Side-chain swaps in a minibinder against TabA

Target, the bacterial toxin-antitoxin biofilm protein TabA: MIVDQIKNAELYACISERINKALNYIKRTDFLKMEPGKYEIDDDNIFAIVNNYETKDPAECNFETHKKYIDVQYVAKGVELMGYAPLDNQEVIAPYSEENDITFYKGEKSFTKVDEGMFAIFFPNDVHTPGAKKDNPQSVRKVVVKVKVD

Starting binder, 90 residues: QSDAAQLYDAAVAVLADFPEYRRQIERRRDEPDPEKVITAIFVTLAYMNNYGATAGDFDRARLRRLLDLIKRIAKDQTAYEALARSFPLN

Co-folded model of the target and the binder:
Amino acid sequence: MIVDQIKNAELYACISERINKALNYIKRTDFLKMEPGKYEIDDDNIFAIVNNYETKDPAECNFETHKKYIDVQYVAKGVELMGYAPLDNQEVIAPYSEENDITFYKGEKSFTKVDEGMFAIFFPNDVHTPGAKKDNPQSVRKVVVKVKVD
Amino acid sequence: QSDAAQLYDAAVAVLADFPEYRRQIERRRDEPDPEKVITAIFVTLAYMNNYGATAGDFDRARLRRLLDLIKRIAKDQTAYEALARSFPLN
């Protein structure tokens, strides 16, 4: 897991070319002027999901991993908590879904605050959940850039 | 009507206004194993919830019927309990 301010994105450019492209896309894009939806950046190798939602109680959140894509998540407006744990023999709720590239897990995770203008990178071994409220529910403009694992 | 068919019909009804997600359930139209239908329903709804869907996005009566069916039919209650937390009904 990586969590940082978007202004520090250069520190992570060396991880991979596709992650660097995802971070540069985030830096140059005004997501508040975009409609919610899916946006291709490099065919199915890199694409963005722009969404609006209200944050919810941490107890309502489901924890997940992805096998085919890395998540580069960006909070364009608002604030949320994101849950994290390293993948280590957690019980699953259901088998891996090829259709959605997702596995859901049981258990408790630590939460970290992700403010407006911050991003998080979740790799395939990062069990995570986005969208938890800090105090009261808040409206969030959220971007998830999916980066295909090489 | 079999348990799998009841689960299928209830899930399709809940997803009436979400055709892409409804199609994920419709791929299991002929699935005889109710546990496999429950798994597909859970993954679809939990995925939607992680991208912002709440109980208010669905018809309340349809969602309640679906959750009650899952609770009654599922051998393992884990999926039901997770969905009940993610989609609380008053």

The site combines a hydrophobic patch on TabA (I93, A94, I102, F104) with two polar flanks, one at E99 and N100, the other at K56, E60, N62 and E64. Binder helix 3 lies across the patch, helix 2 faces the first flank, and helix 5 reaches target I93 and the second. All structures and binding outcomes here are predictions, with no experimental measurement behind them. Each variant carries swaps in the parent, the best binder so far.

1. According to the prediction, the A79N and A82M variant binds about as well as the parent, which is kept. In helix 5, M82 rests against target I93 where alanine only grazed it, and N79 remains marginal. Binder N49 loses its backbone hydrogen bond to target K56.

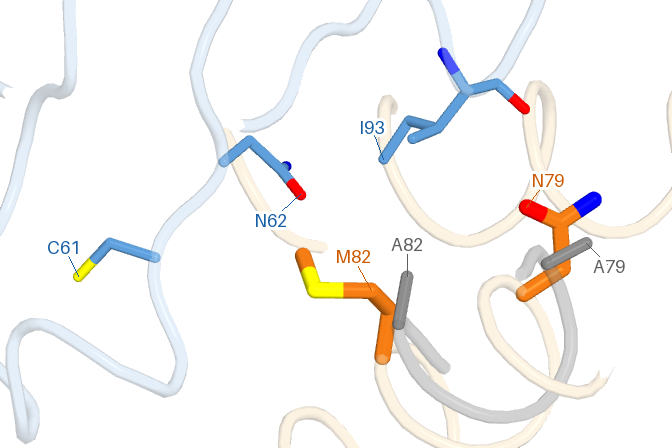
A82M and A79N near target C61, N62 and I93, with old side chains gray, new ones orange and target residues blue. The close-ups each come from a single predicted structure, whose polar contacts are dashed; a bond that most other predictions lack is treated as absent in the text.

2. Against the target, A46M with N49R makes for a worse predicted binder. In helix 3, M46 keeps target F104 and adds N62. R49 gains a salt bridge to target E60 but gives up both hydrogen bonds to K56 and brings a like charge near it, a plausible cost.

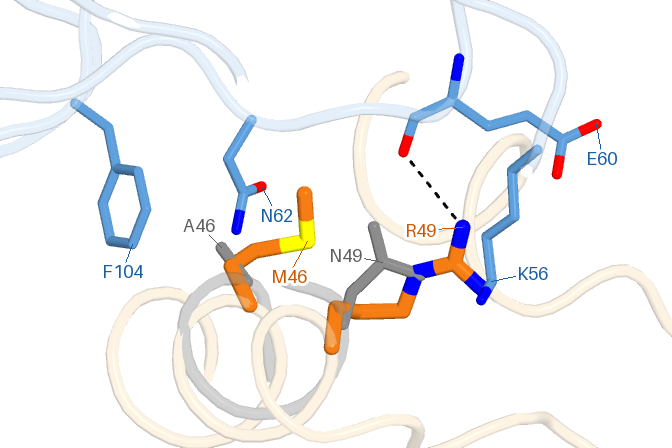
N49R and A46M with target K56, E60, N62 and F104.

3. Computed binding strength for the A46M and S86R variant is lower than for the parent. In helix 5, R86 keeps serine's hydrogen bond to target N62 but shifts its backbone partner from E60 to C61. Binder N49 loses its backbone bond to target K56. Both weaker variants share M46, although neither isolates it.

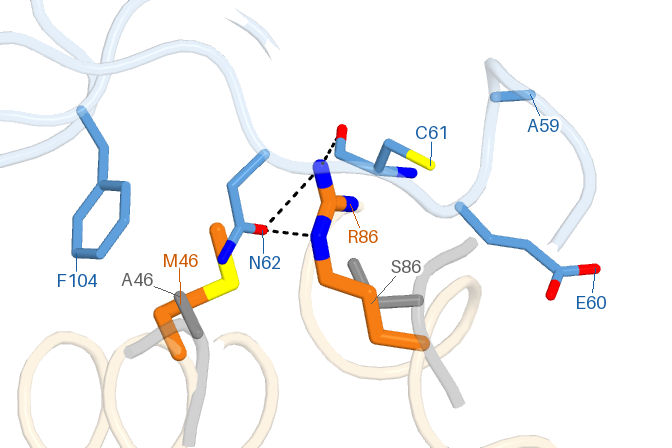
S86R and A46M with target A59, E60, C61, N62 and F104.

4. After Y47K, the binder is expected to gain affinity, and this variant becomes the parent. The helix 3 tyrosine lay against target N100 and I102. Lysine hydrogen-bonds to N100, which binder V43 now also touches. A flexible donor appears to suit this polar edge better than a ring.

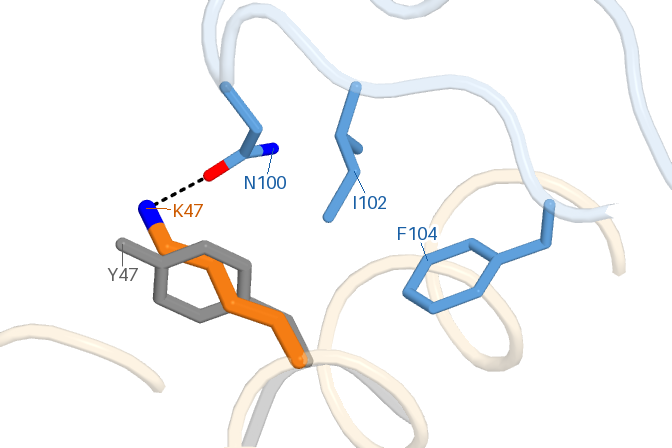
Y47K with target N100, I102 and F104.

5. T44V with Y51N, both in helix 3, favors binding in the model, and both carry forward. Position 44 has no lasting target contact with either residue. Asparagine at 51 gives up contact with target I49 and a backbone bond to target N51, while binder Q24 gains contact with target E99. These changes do not readily explain the gain.

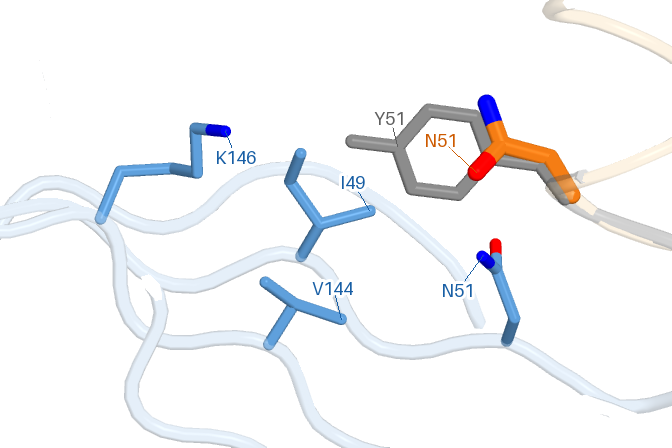
Y51N with target I49, N51, V144 and K146.

6. According to the prediction, the R28E and F42S variant binds far worse than the parent. No reliable pose emerges, so its contacts are unknown. Binder R28 in helix 2 had a salt bridge to target E99, and F42 in helix 3 covered target I93, A94 and F104. Charge repulsion or lost hydrophobic burial could each be responsible.

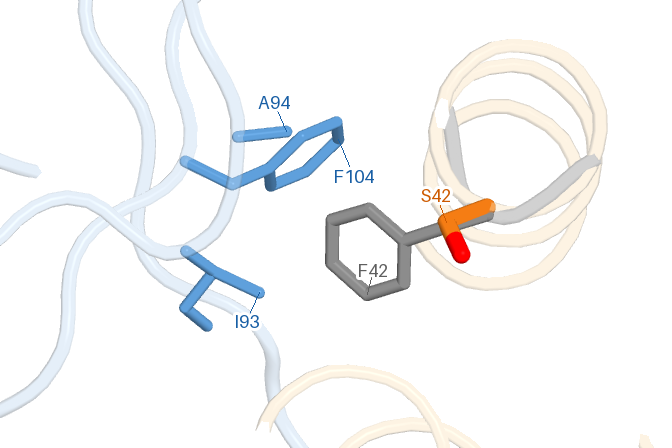
F42S, with the variant laid onto the earlier design's pose, beside target I93, A94 and F104.

7. Against the target, N49Y makes for a much worse predicted binder. Tyrosine keeps the backbone bond to target K56 and gains a hydrogen bond to E60, but loses asparagine's side-chain bonds to K56 and N62. This lone swap suggests that a compact amide fits here better than a ring.

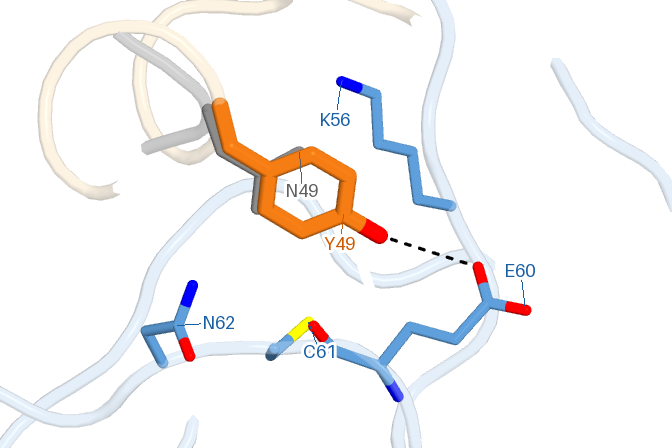
N49Y with target K56, E60, C61 and N62.

8. Modelled binding for the F42Y and N49D variant is weaker than for the parent. Y42 covers the same hydrophobic residues as phenylalanine, and D49 forms a salt bridge with target K56. However, binder N50 and S86 lose hydrogen bonds to target N62. That disruption, or a hydroxyl on the nonpolar patch, may outweigh the new charge pair.

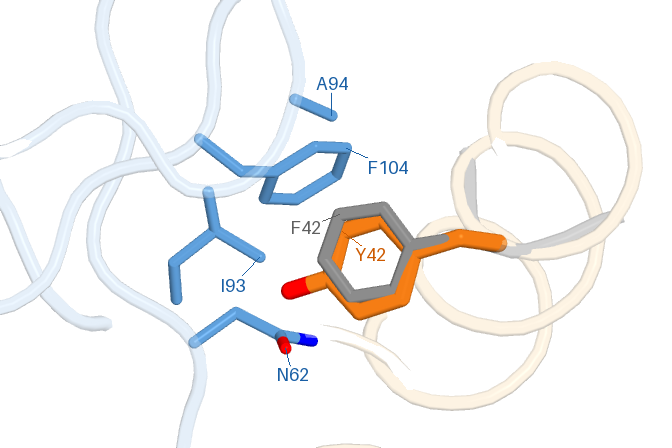
F42Y with target N62, I93, A94 and F104.

9. After Y8R and A79K, the binder shows a predicted gain in affinity, and both swaps enter the parent. Position 8, in helix 1, stays off the interface. K79 lies along target I93, which alanine scarcely reached, and hydrogen-bonds to its backbone. Binder V43 also trades target S97 for F104. Lysine's reach is the likelier explanation, though it is not isolated.

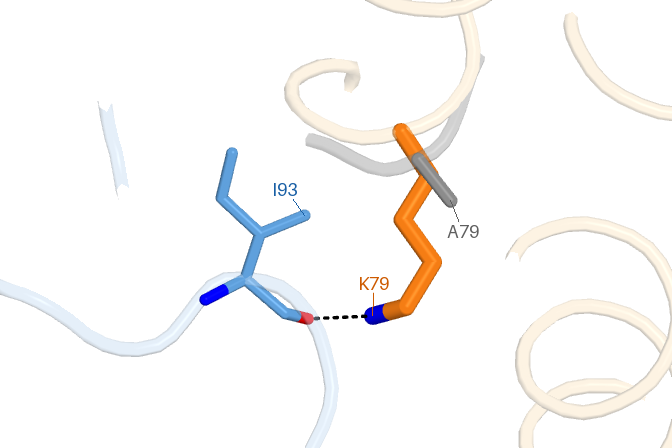
A79K with target I93.

10. K47Y strongly disfavors binding in the model. The restored tyrosine touches target N100 and I102, as lysine does in the current parent, but lacks the hydrogen bond to N100. This agrees with variant 4 and points to that bond as valuable.

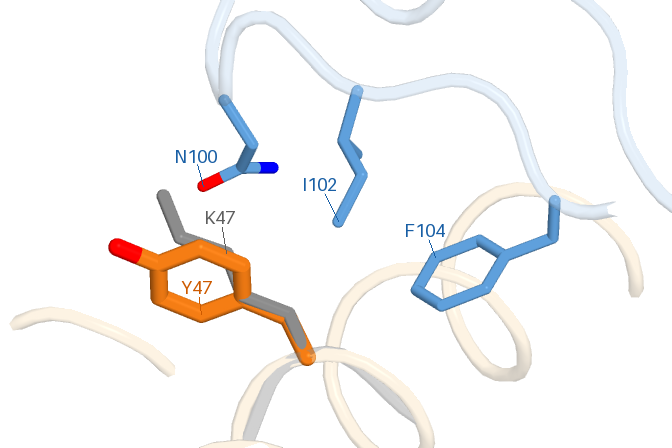
K47Y with target N100, I102 and F104.

11. According to the prediction, the Q24Y and T39L variant binds far worse than the parent. Y24 preserves glutamine's contacts with target E99 and N100, and L39 in helix 3 sits more firmly on target A94 and P95. Binder V43 loses target F104, while A46 and N50 lose contacts with target N62, so the added bulk may unseat helix 3.

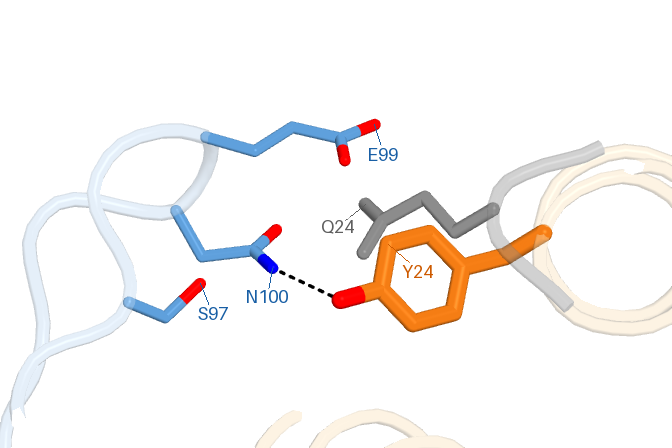
Q24Y with target S97, E99 and N100.

12. Against the target, K47L with N49W makes for a worse predicted binder. Leucine still touches target N100 but cannot hydrogen-bond to it, and it loses I102. Tryptophan leans on target K56 and E60 without asparagine's bonds to K56. Nonpolar contact seems a poor substitute for these polar links.

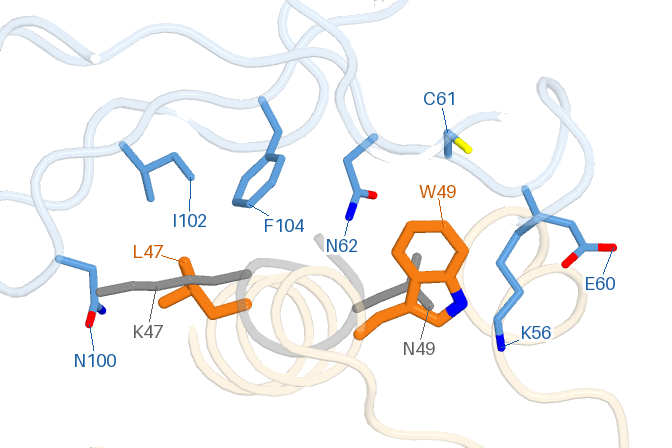
N49W and K47L with target K56, E60, C61, N62, N100, I102 and F104.

13. Computed binding strength for the V43F variant is far below the parent's. Valine touches target N100 and F104, whereas the ring spreads over A94, S97, I102 and F104. Binder Q24 loses target E99 and N100, and N49 loses its side-chain bond to target K56. The ring probably crowds the interface.

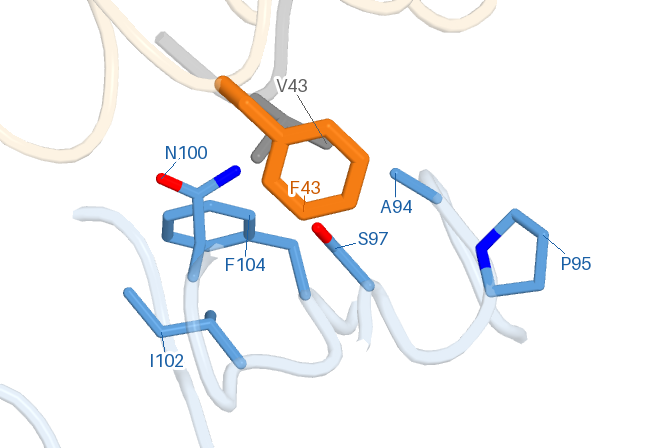
V43F with target A94, P95, S97, N100, I102 and F104.

14. After R28Y and A46P, the binder is expected to suffer a large loss in affinity. Tyrosine abandons the salt bridge to target E99. Proline keeps contact with target F104 but may distort helix 3, where binder V43 and N50 both lose contacts. Either swap could account for the drop.

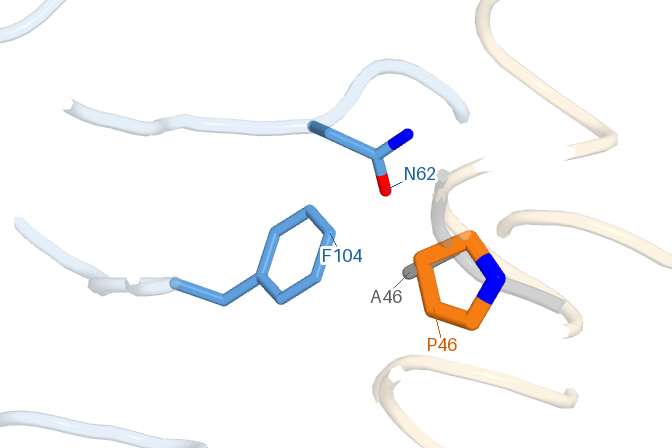
A46P with target N62 and F104.

15. V43L strongly disfavors predicted binding. Leucine keeps target F104 and reaches A94 and S97 but leaves N100, and binder A46 loses target N62. Together with V43F, this suggests little room for anything larger than valine.

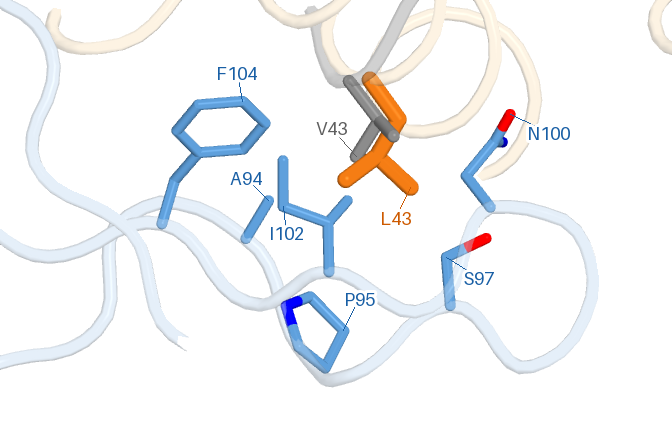
V43L with target A94, P95, S97, N100, I102 and F104.

16. According to the prediction, the Q24N and N49F variant binds much more weakly than the parent. N24 hydrogen-bonds to both target E99 and N100. F49 rests against target K56 and E60 with no hydrogen bonds. The loss resembles that of N49Y, although Q24N may contribute.

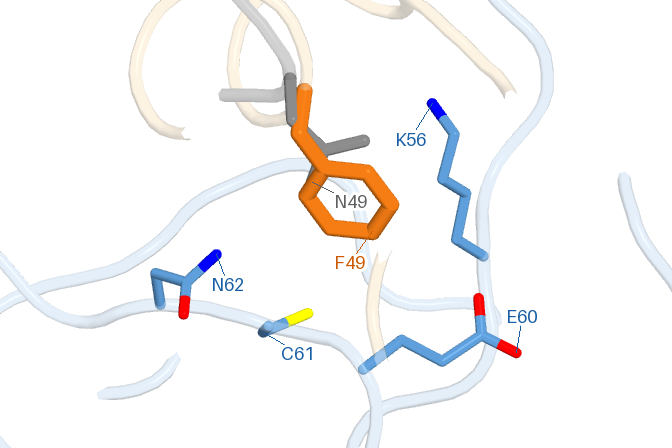
N49F with target K56, E60, C61 and N62.

17. Against the target, R27Y with A82N makes for a worse predicted binder. In helix 2, tyrosine only brushes target E99, where arginine formed a salt bridge. N82 remains peripheral, like alanine, so the missing charge pair is the likelier cause.

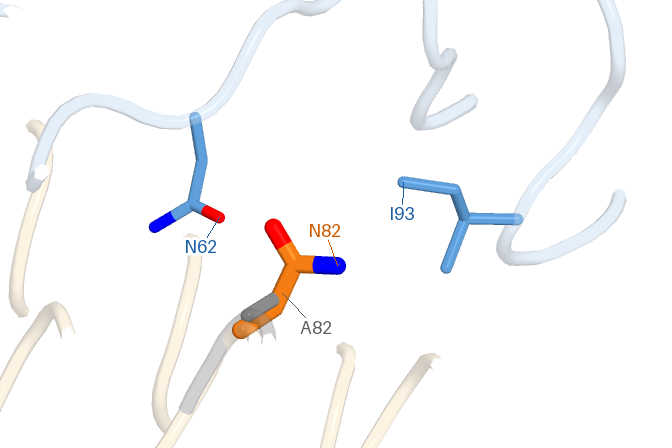
A82N with target N62 and I93.

18. Modelled binding for the K47R and P88E variant is weaker than for the parent. Arginine keeps the hydrogen bond to target N100 but loses I102, so that bond alone may not suffice. Loop residue E88 loses proline's slight contact with target E60, which could repel it. The two effects cannot be separated.

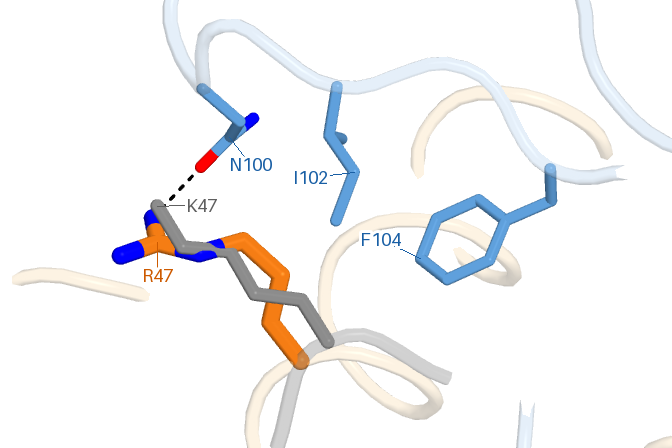
K47R with target N100, I102 and F104.

19. After K47Y and K79L, the binder shows a predicted loss in affinity. Tyrosine again lacks the bond to target N100, and leucine touches target I93 without bonding to its backbone. Because K47Y alone costs more, the result does not show that L79 is harmful.

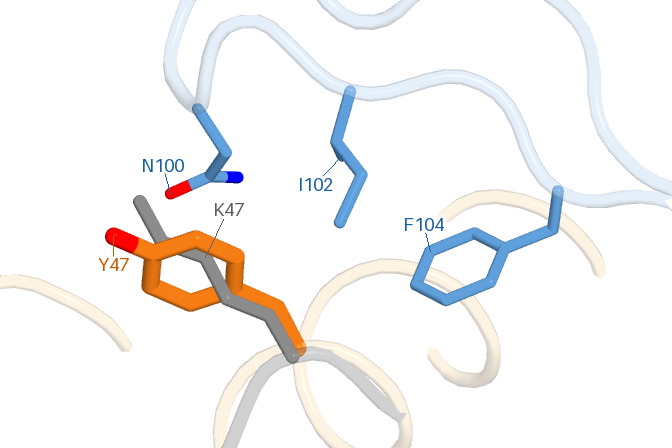
K47Y with target N100, I102 and F104.

The best design is variant 9, which carries Y8R, T44V, Y47K, Y51N and A79K. Its interface is modelled with confidence, and it is predicted to bind far better than the start.

Final binder: QSDAAQLRDAAVAVLADFPEYRRQIERRRDEPDPEKVITAIFVVLAKMNNNGATAGDFDRARLRRLLDLIKRIAKDQTKYEALARSFPLN

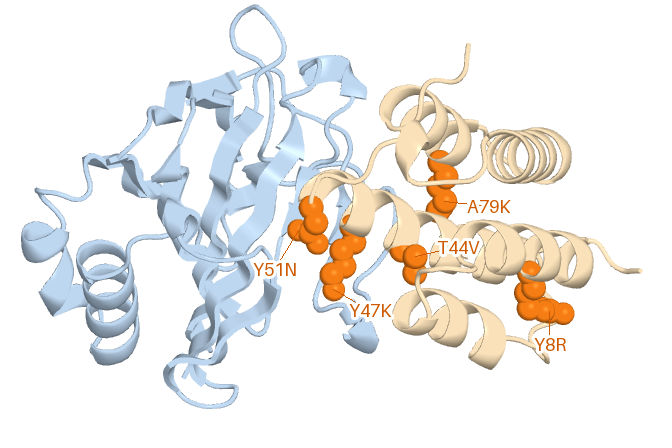
The final complex, with the target pale blue, the binder pale orange and side chains that differ from the start as orange spheres.

The predictions favor a closely fitted hydrophobic center on helix 3: binder F42 over target I93, A94 and F104, with small residues at 43 and 46. On one flank, they favor binder R27 and R28 paired with target E99, and Q24 and K47 hydrogen-bonded to target N100. On the other, they favor compact polar residues, with binder N49 at target K56, N50 at target N62 and E64, and S86 at target E60 and N62. Binder K79 adds a long side chain that reaches the backbone of target I93.

Single swaps argue most clearly against enlarging V43 or placing tyrosine at 47 or 49. Paired swaps also caution against removing either arginine, replacing F42 or A46, or making other changes at 49. At this site, the model tends to penalize extra contact area that comes at the expense of existing hydrogen bonds or close fit.